# Designing a minibinder for TsaE

The starting design is an 80-residue minibinder that lays its first helix and a strand against TsaE, the ATPase subunit of the tRNA threonylcarbamoyltransferase complex from Flavobacteriaceae.

Target: MNIIYNIEDLDDIAKLLVSQAKSNLILFHGDMGVGKTTLIKAILKHLGCNADSKSPTFSIVEEYNCQAGSLVYHMDCYRLENEEEAYEMGLYEYFDEEHLTLIEWPSRISAMLPDSGLNVYLEFVDPDTRKISLK

Starting design: SPGEEEALRRRREVMLPMLAALHDALQDAGIEDVTFEVRFGDDAPDDEEAGARLLREIAASIPGIDADALVRSFREKMAQ

The predicted pose of the binder on its target:
């Protein structure tokens, strides 16, 4: 299913993605600079996550305290060298289906990802327009 | 323009449940290679009946989608 949207619709798209994340796992695919982090920030805003919610985590995982005391994780796998590194860090512990986990560059850890995640493929259309494919 | 803002809000209120119901139905049916695009905001249905009509048209074009179940799911999401 493909959705074409304008940046004005970003908050509505964020709300849709949260509603479709049945396993509490969203995997963001797309080229650098396409807007994955911008969409993740819109999701965090929708969930009432505190921008100052920093916790001691690995350099690639940020933990947010959000509305109603919920926890949300943002994982950016861009700098991972291999899946052995991810395994040694215990990153698989973030796939618990109880806490929403938002992953950029999920192809870096393909073998440890559950099959149940919501895959979001983000493509550039023009400066104000994006296309997402939900799988 | 209060009237324009209200119309946009109504379309968003219909569009989100419609897209959620459709994605749920595609996932439940195991349908992965259906290629169709929905442009968010443009010519979007602005009430529940318009949304239900559009979903029935989409379901008719996709083998394996139960149109009655799809529309029922949409109406349930509209009520939330």
């Amino acid at each position: 299913m493909n959705i074409i949207y304008n940046i004005e619709d970003l908050d509505d798209i964020a709300k849709l993605l949260v509603s479709q994340a049945k396993s509490n796992l969203i995997l963001f695919h797309g080229d650098m600079g396409v807007g994955k982090t911008t969409l993740i920030k819109a999701i965090l805003k929708h969930l009432g996550c505190n921008a100052d919610s920093k916790s001691p985590t690995f350099s690639i995982v940020e933990e947010y305290n959000c509305q109603a005391g919920s926890l949300v994780y943002h994982m950016d796998c861009y700098r991972l060298e291999n899946e052995e590194e991810a395994y040694e860090m215990g990153l698989y512990e973030y796939f618990d289906e109880e806490h929403l986990t938002l992953i950029e560059w999920p192809s870096r850890i393909s073998a440890m990802l559950p099959d149940s995640g919501l895959n979001v493929y983000l493509e550039f259309v023009d400066p104000d327009t994006r296309k997402i494919s939900l799988k | 323009s209060p009237g324009e803002e209200e119309a946009l809000r109504r379309r968003r209120e219909v569009m989100l449940p419609m897209l959620a119901a459709l994605h749920d139905a595609l996932q439940d049916a195991g349908i992965e290679d259906v290629t169709f695009e929905v442009r968010f905001g443009d010519d979007a249905p602005d009430d529940e009946e318009a949304g239900a009509r559009l979903l029935r048209e989409i379901a008719a074009s996709i083998p394996g989608i139960d149109a009655d179940a799809l529309v029922r799911s949409f109406r349930e999401k509209m009520a939330q």

The binder's strand pairs with the target's N-terminal strand at N2 and I4, while its helix lies along the target's helix from D12 to Q20. All structures and binding outcomes here are computed predictions, not laboratory measurements. Each design mutates the incumbent, the best binder so far.

## Design 1

Binder helix residue L22 packs on target M1, strand residue V34 grazes M1, and loop residue R39 rests on target I4. What follows from L22→M, V34→I and R39→K?

Predicted binding is reduced. M22 and I34 make no steady contact, K39 only brushes I4, and binder R12 stops packing on target D12. The blame cannot yet be divided.

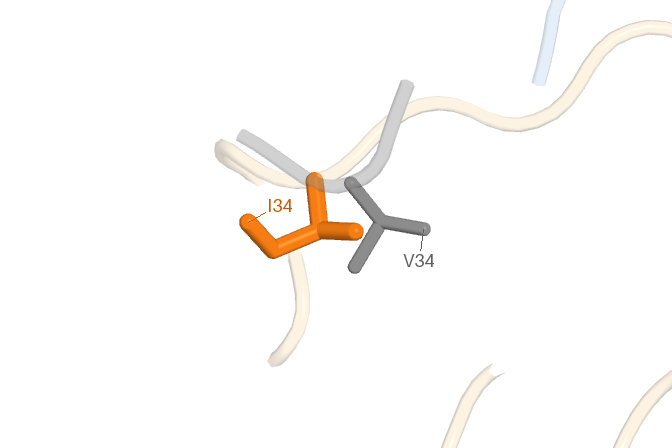
V34→I, with no target residue near enough to draw; close-ups show old side chains gray, new ones orange and target residues blue. Dashes in these pictures mark polar contacts in a single prediction; only those that persist from model to model count as bonds in the text.

## Design 2

What does L22→M do alone, replacing the leucine against target M1?

It makes a poorer predicted binder. The M1 contact goes, as does binder R12's packing on target D12. Flexible methionine may settle here less well than leucine.

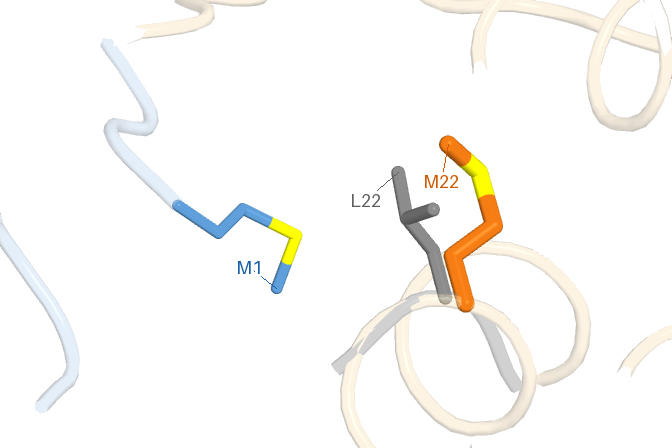
L22→M beside target M1.

## Design 3

Binder helix residue R12 forms salt bridges with target D9 and D12, while D42 (loop) and R75 (third helix) make no steady contact. How do R12→E, D42→S and R75→E fare?

Predicted binding is improved, and this becomes the incumbent. E12 pairs with target K15 but packs against like-charged D12. S42 and E75 stay off the target, and binder L22 leaves M1. These mixed changes do not explain the gain.

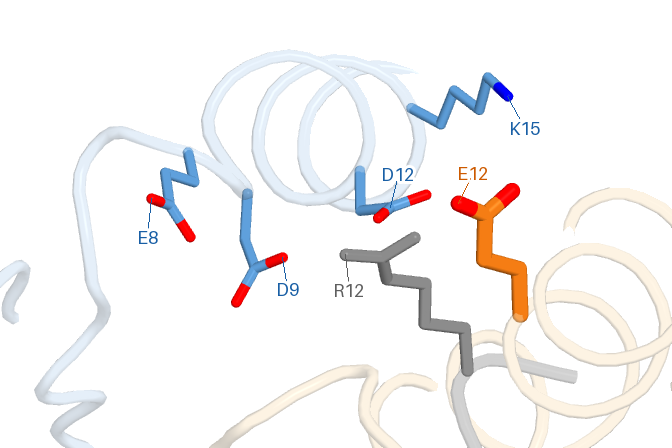
R12→E with target E8, D9, D12 and K15.

## Design 4

In the new incumbent, loop residue E32 makes a backbone hydrogen bond with target M1, strand residue E37 packs on target I4, and loop residue D46 has no steady partner. What about E32→D, E37→R and D46→V?

This is a better predicted binder and takes over as incumbent. D32 only skims target M1 and N2, R37 keeps I4, and V46 remains uninvolved. Binder R39 gains packing on target N6, while binder F40 gains packing on target I13 and a backbone hydrogen bond to D9. A better-seated loop may account for the gain, though no mutation is isolated.

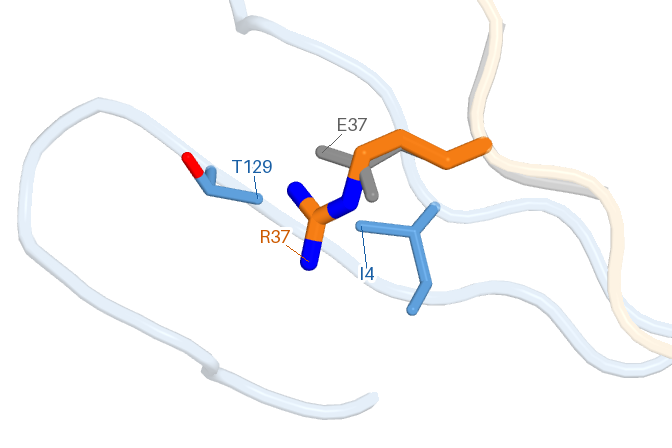
E37→R with target I4 and T129.

## Design 5

Binder D33 grazes target N2, V34 pairs with its backbone, and T35 hydrogen-bonds to N2 and packs on N2 and I4. What do D33→Q, V34→M and T35→H bring?

Predicted binding is sharply reduced, with no reliable placement of the binder. Valine and threonine favor strands, so replacing both may undermine the pairing.

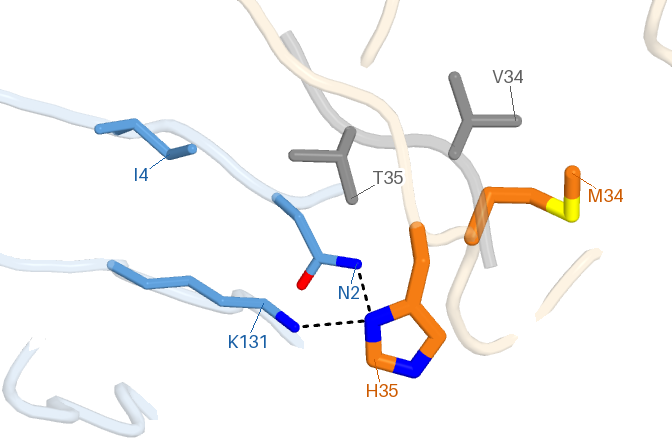
T35→H and V34→M with target N2, I4 and K131.

## Design 6

Binder strand residue V38 makes a backbone hydrogen bond with target I4. What is the effect of V38→A?

The result is a much poorer predicted binder, with an uncertain pose. Alanine can make the same backbone bond, so valine's hydrophobic bulk probably helps hold the strand in place.

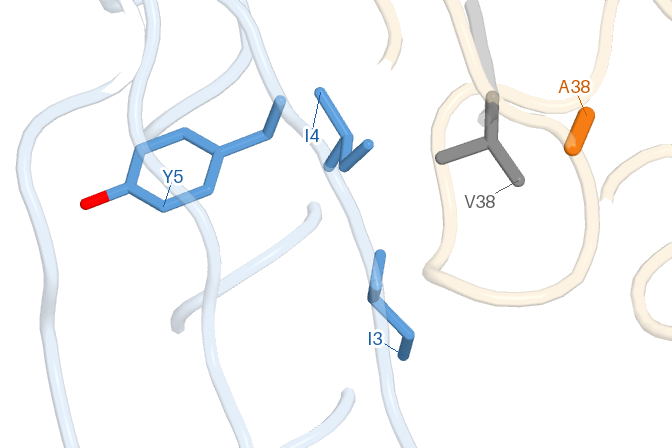
V38→A with target I3, I4 and Y5.

## Design 7

Binder helix residue A20 lightly touches target L16, S19 and Q20. How does A20→S compare?

Predicted binding is reduced, although S20 hydrogen-bonds to S19. That bond may not repay the cost of shielding a hydroxyl from water, and serine suits helices less well.

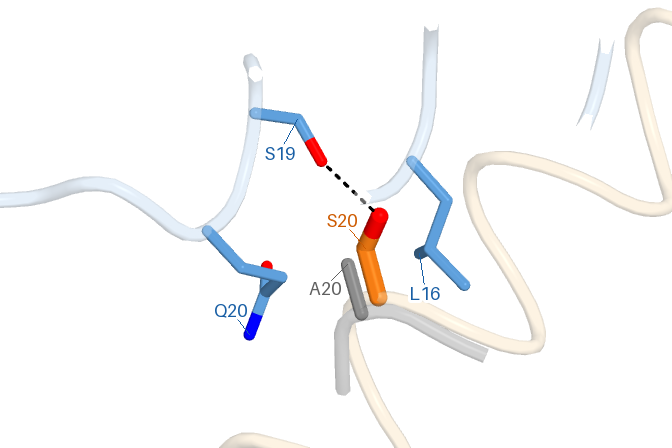
A20→S with target L16, S19 and Q20.

## Design 8

Binder D24 hydrogen-bonds to target Q20 and forms a salt bridge with K22, whereas fellow helix residues E6 and S61 lack steady contacts. What happens with E6→F, D24→G and S61→R?

Predicted binding is greatly reduced. None of the new residues engages the target. Despite gains elsewhere, binder H23 loses target Q20 and binder L19 loses target L16. Glycine may both remove a polar anchor and loosen the helix.

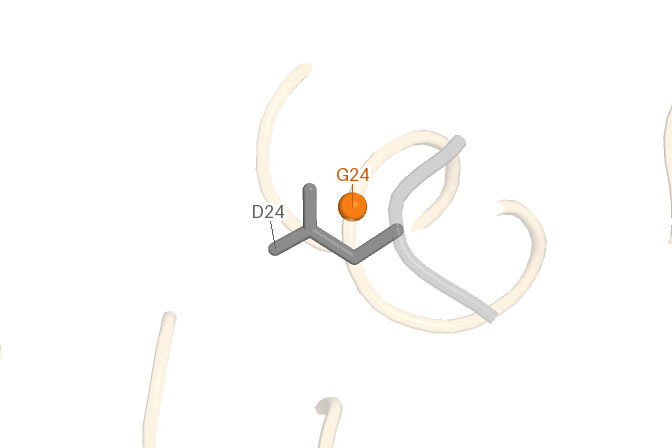
D24→G, with the old binder laid onto the new pose and no target residue near enough to draw.

## Design 9

Binder R37 packs on target I4. In the following loop, R39 packs on target N6 and forms salt bridges with E8 and D9, and F40 lies on target D9, D12 and I13. How do R37→I, R39→W and F40→Y perform?

They give a far poorer predicted binder. I37 hardly reaches I4, W39 has no steady partner, and Y40 hydrogen-bonds to D12 but leaves I13. Lost charge pairing and hydrophobic packing are plausible causes.

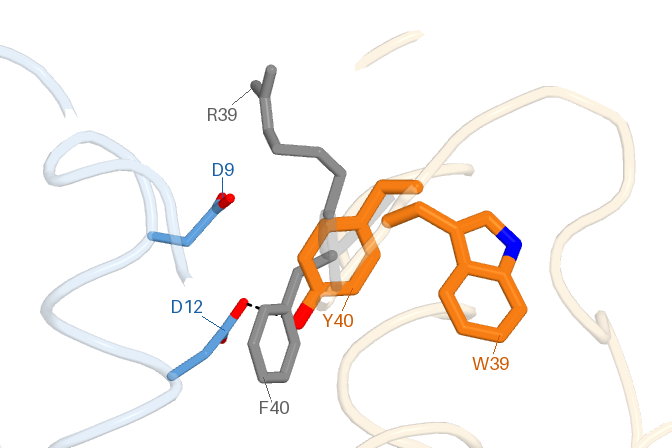
F40→Y and R39→W with target D9 and D12, the old binder laid onto the new pose.

## Design 10

Binder E12 packs on target D12, while R39 and F40 hold the target's stretch from N6 to I13. What comes of E12→V, R39→P and F40→Q?

Predicted binding is strongly reduced. V12 just grazes D12, P39 disengages, and Q40 only hydrogen-bonds to target D9. Binder R11 gains a salt bridge with D9, apparently too little to replace the loop's grip.

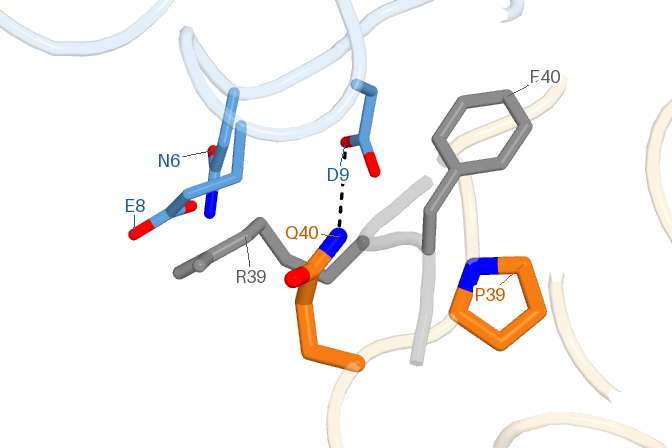
F40→Q and R39→P with target N6, E8 and D9, the old binder laid onto the new pose.

## Design 11

Binder D32 brushes target M1 and N2, V38 pairs with target I4, and R39 bridges to target E8 and D9. What results from D32→W, V38→T and R39→L?

This is a much poorer predicted binder, and its position is unresolved. Threonine keeps valine's shape but adds polarity, and leucine cannot form salt bridges. Either could matter, as could the bulky tryptophan.

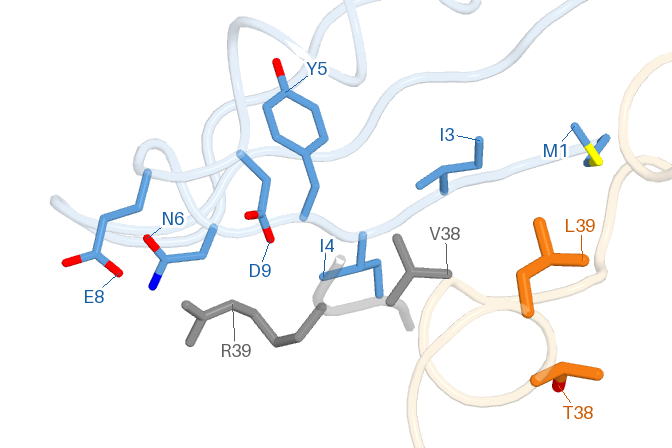
R39→L and V38→T, laid onto the earlier pose, with target M1, I3, I4, Y5, N6, E8 and D9.

## Design 12

Binder V34 and T35 hold target N2, and R39 meets acidic target E8 and D9. How do V34→L, T35→F and R39→K turn out?

Predicted binding is heavily reduced, and no dependable pose emerges. Lysine keeps the charge, so suspicion falls on the strand, which loses the same β-branched residues as in design 5.

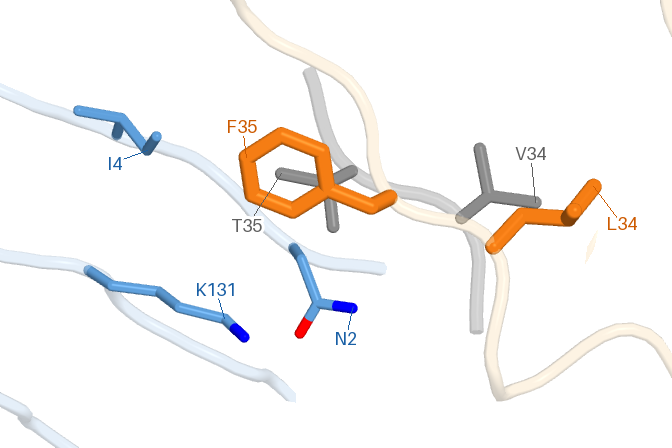
T35→F and V34→L with target N2, I4 and K131.

## Design 13

Binder helix residue L26 packs on target M1, D32 skims M1 and N2, and R37 rests on target I4. What do L26→V, D32→E and R37→G do?

They make a far poorer predicted binder. V26 and E32 keep their contacts, but G37 scarcely meets I4. Glycine's missing side chain and flexible backbone are likely culprits.

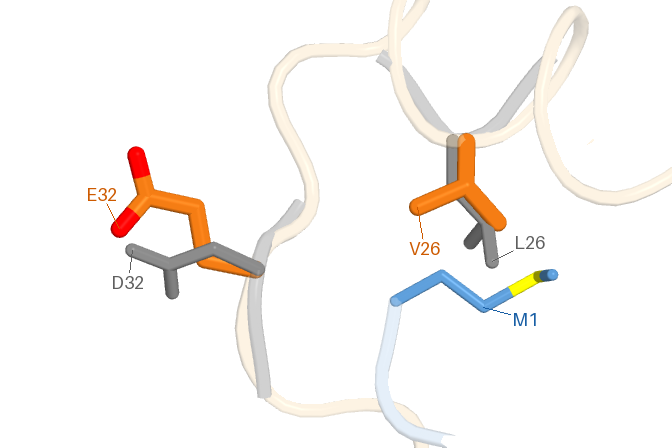
L26→V and D32→E beside target M1.

## Design 14

Binder E12 sits against target D12, R39 pairs with target E8 and D9, and F40 reaches target I13. What is the outcome of E12→R, R39→N and F40→R?

Predicted binding is essentially unchanged, and the incumbent stays. N39 disengages, but R40 takes over the salt bridges with E8 and D9, and R12 pairs with D12. These may offset the lost packing on I13.

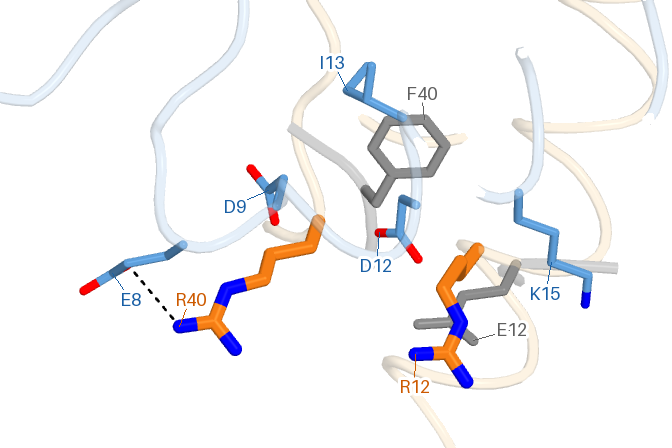
F40→R and E12→R with target E8, D9, D12, I13 and K15.

## Design 15

Binder helix residue L16 packs on target K15 and L16, V34 pairs with target N2, and F40 covers target D9, D12 and I13. What about L16→Y, V34→T and F40→H?

Predicted binding is markedly reduced. Y16 also reaches target S19, T34 keeps its pairing, and H40 hydrogen-bonds to target N6, E8 and D9 but leaves D12 and I13. Binder D24 loses target K22 and binder F36 loses target M1, suggesting a less favorable seating.

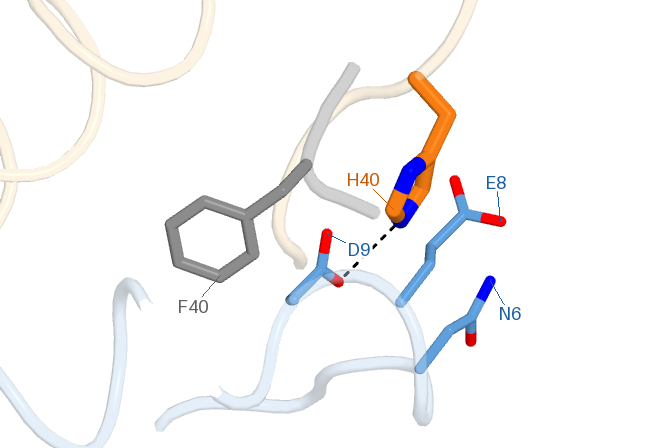
F40→H with target N6, E8 and D9, the old binder laid onto the new pose.

## Design 16

Binder L16 rests on target K15 and L16, D24 holds target Q20 and K22, and R39 holds target E8 and D9. How do L16→H, D24→Y and R39→K fare?

The design is a far poorer predicted binder and cannot be placed with confidence. Putting polar histidine at a hydrophobic contact and removing the acid opposite K22 may both contribute.

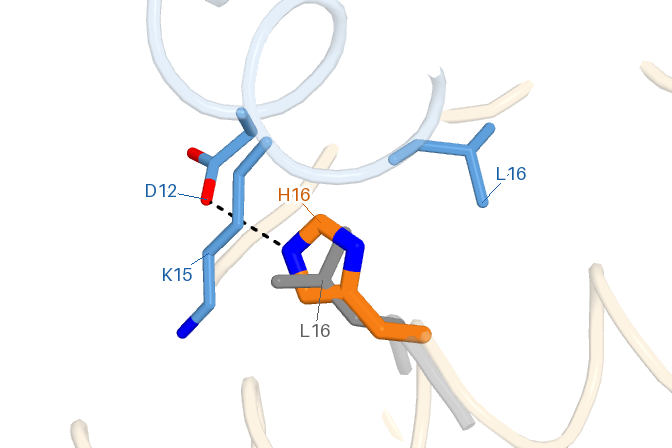
L16→H with target D12, K15 and L16.

## Design 17

Binder E12 packs against target D12, acid beside acid. What does E12→R do alone?

Predicted binding is improved, making this the incumbent. R12 packs on D12 without a steady salt bridge, so relief of charge repulsion is the likely reason. Design 3 may therefore have gained despite R12→E, although its background differed.

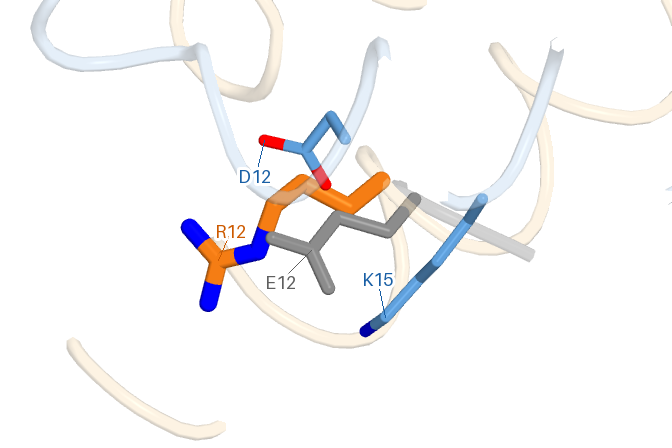
E12→R with target D12 and K15.

## What the target wants

Design 17 is the best overall, a far better predicted binder than the start, with a confidently modelled interface. It carries E32→D, E37→R, D42→S, D46→V and R75→E.

Final design: SPGEEEALRRRREVMLPMLAALHDALQDAGIDDVTFRVRFGSDAPVDEEAGARLLREIAASIPGIDADALVRSFEEKMAQ

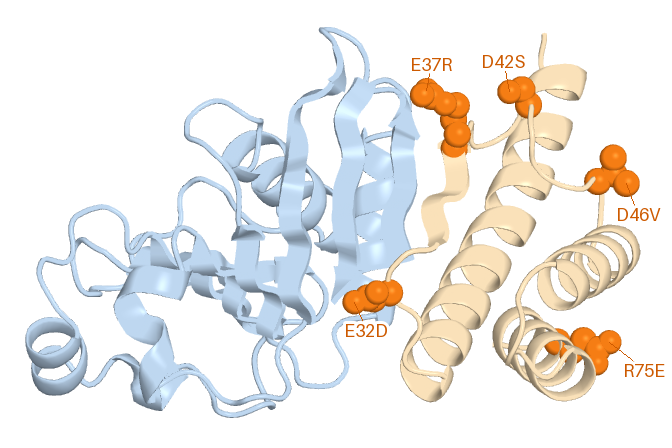
The final complex, with the target pale blue, the binder pale orange and side chains that differ from the start as orange spheres.

The predictions favor a binder strand, positions 34 to 38, paired with target N2 and I4, with β-branched residues at 34 and 35, a long side chain at 37 and valine at 38. They favor positive charge facing target E8, D9 and D12, supplied by binder R39 and R12, with F40 reaching target I13. Along the binder's helix, the preferred design has leucines at 16 and 19 against target L16, H23 and L26 on target M1, alanine at 20, and D24 facing target Q20 and K22.

They disfavor alanine at 38, serine at 20, glutamate at 12 and, in the starting design, methionine at 22. Combined mutations also warn, less directly, against glycine in the interface helix or strand and against trading hydrophobic packing for extra hydrogen bonds.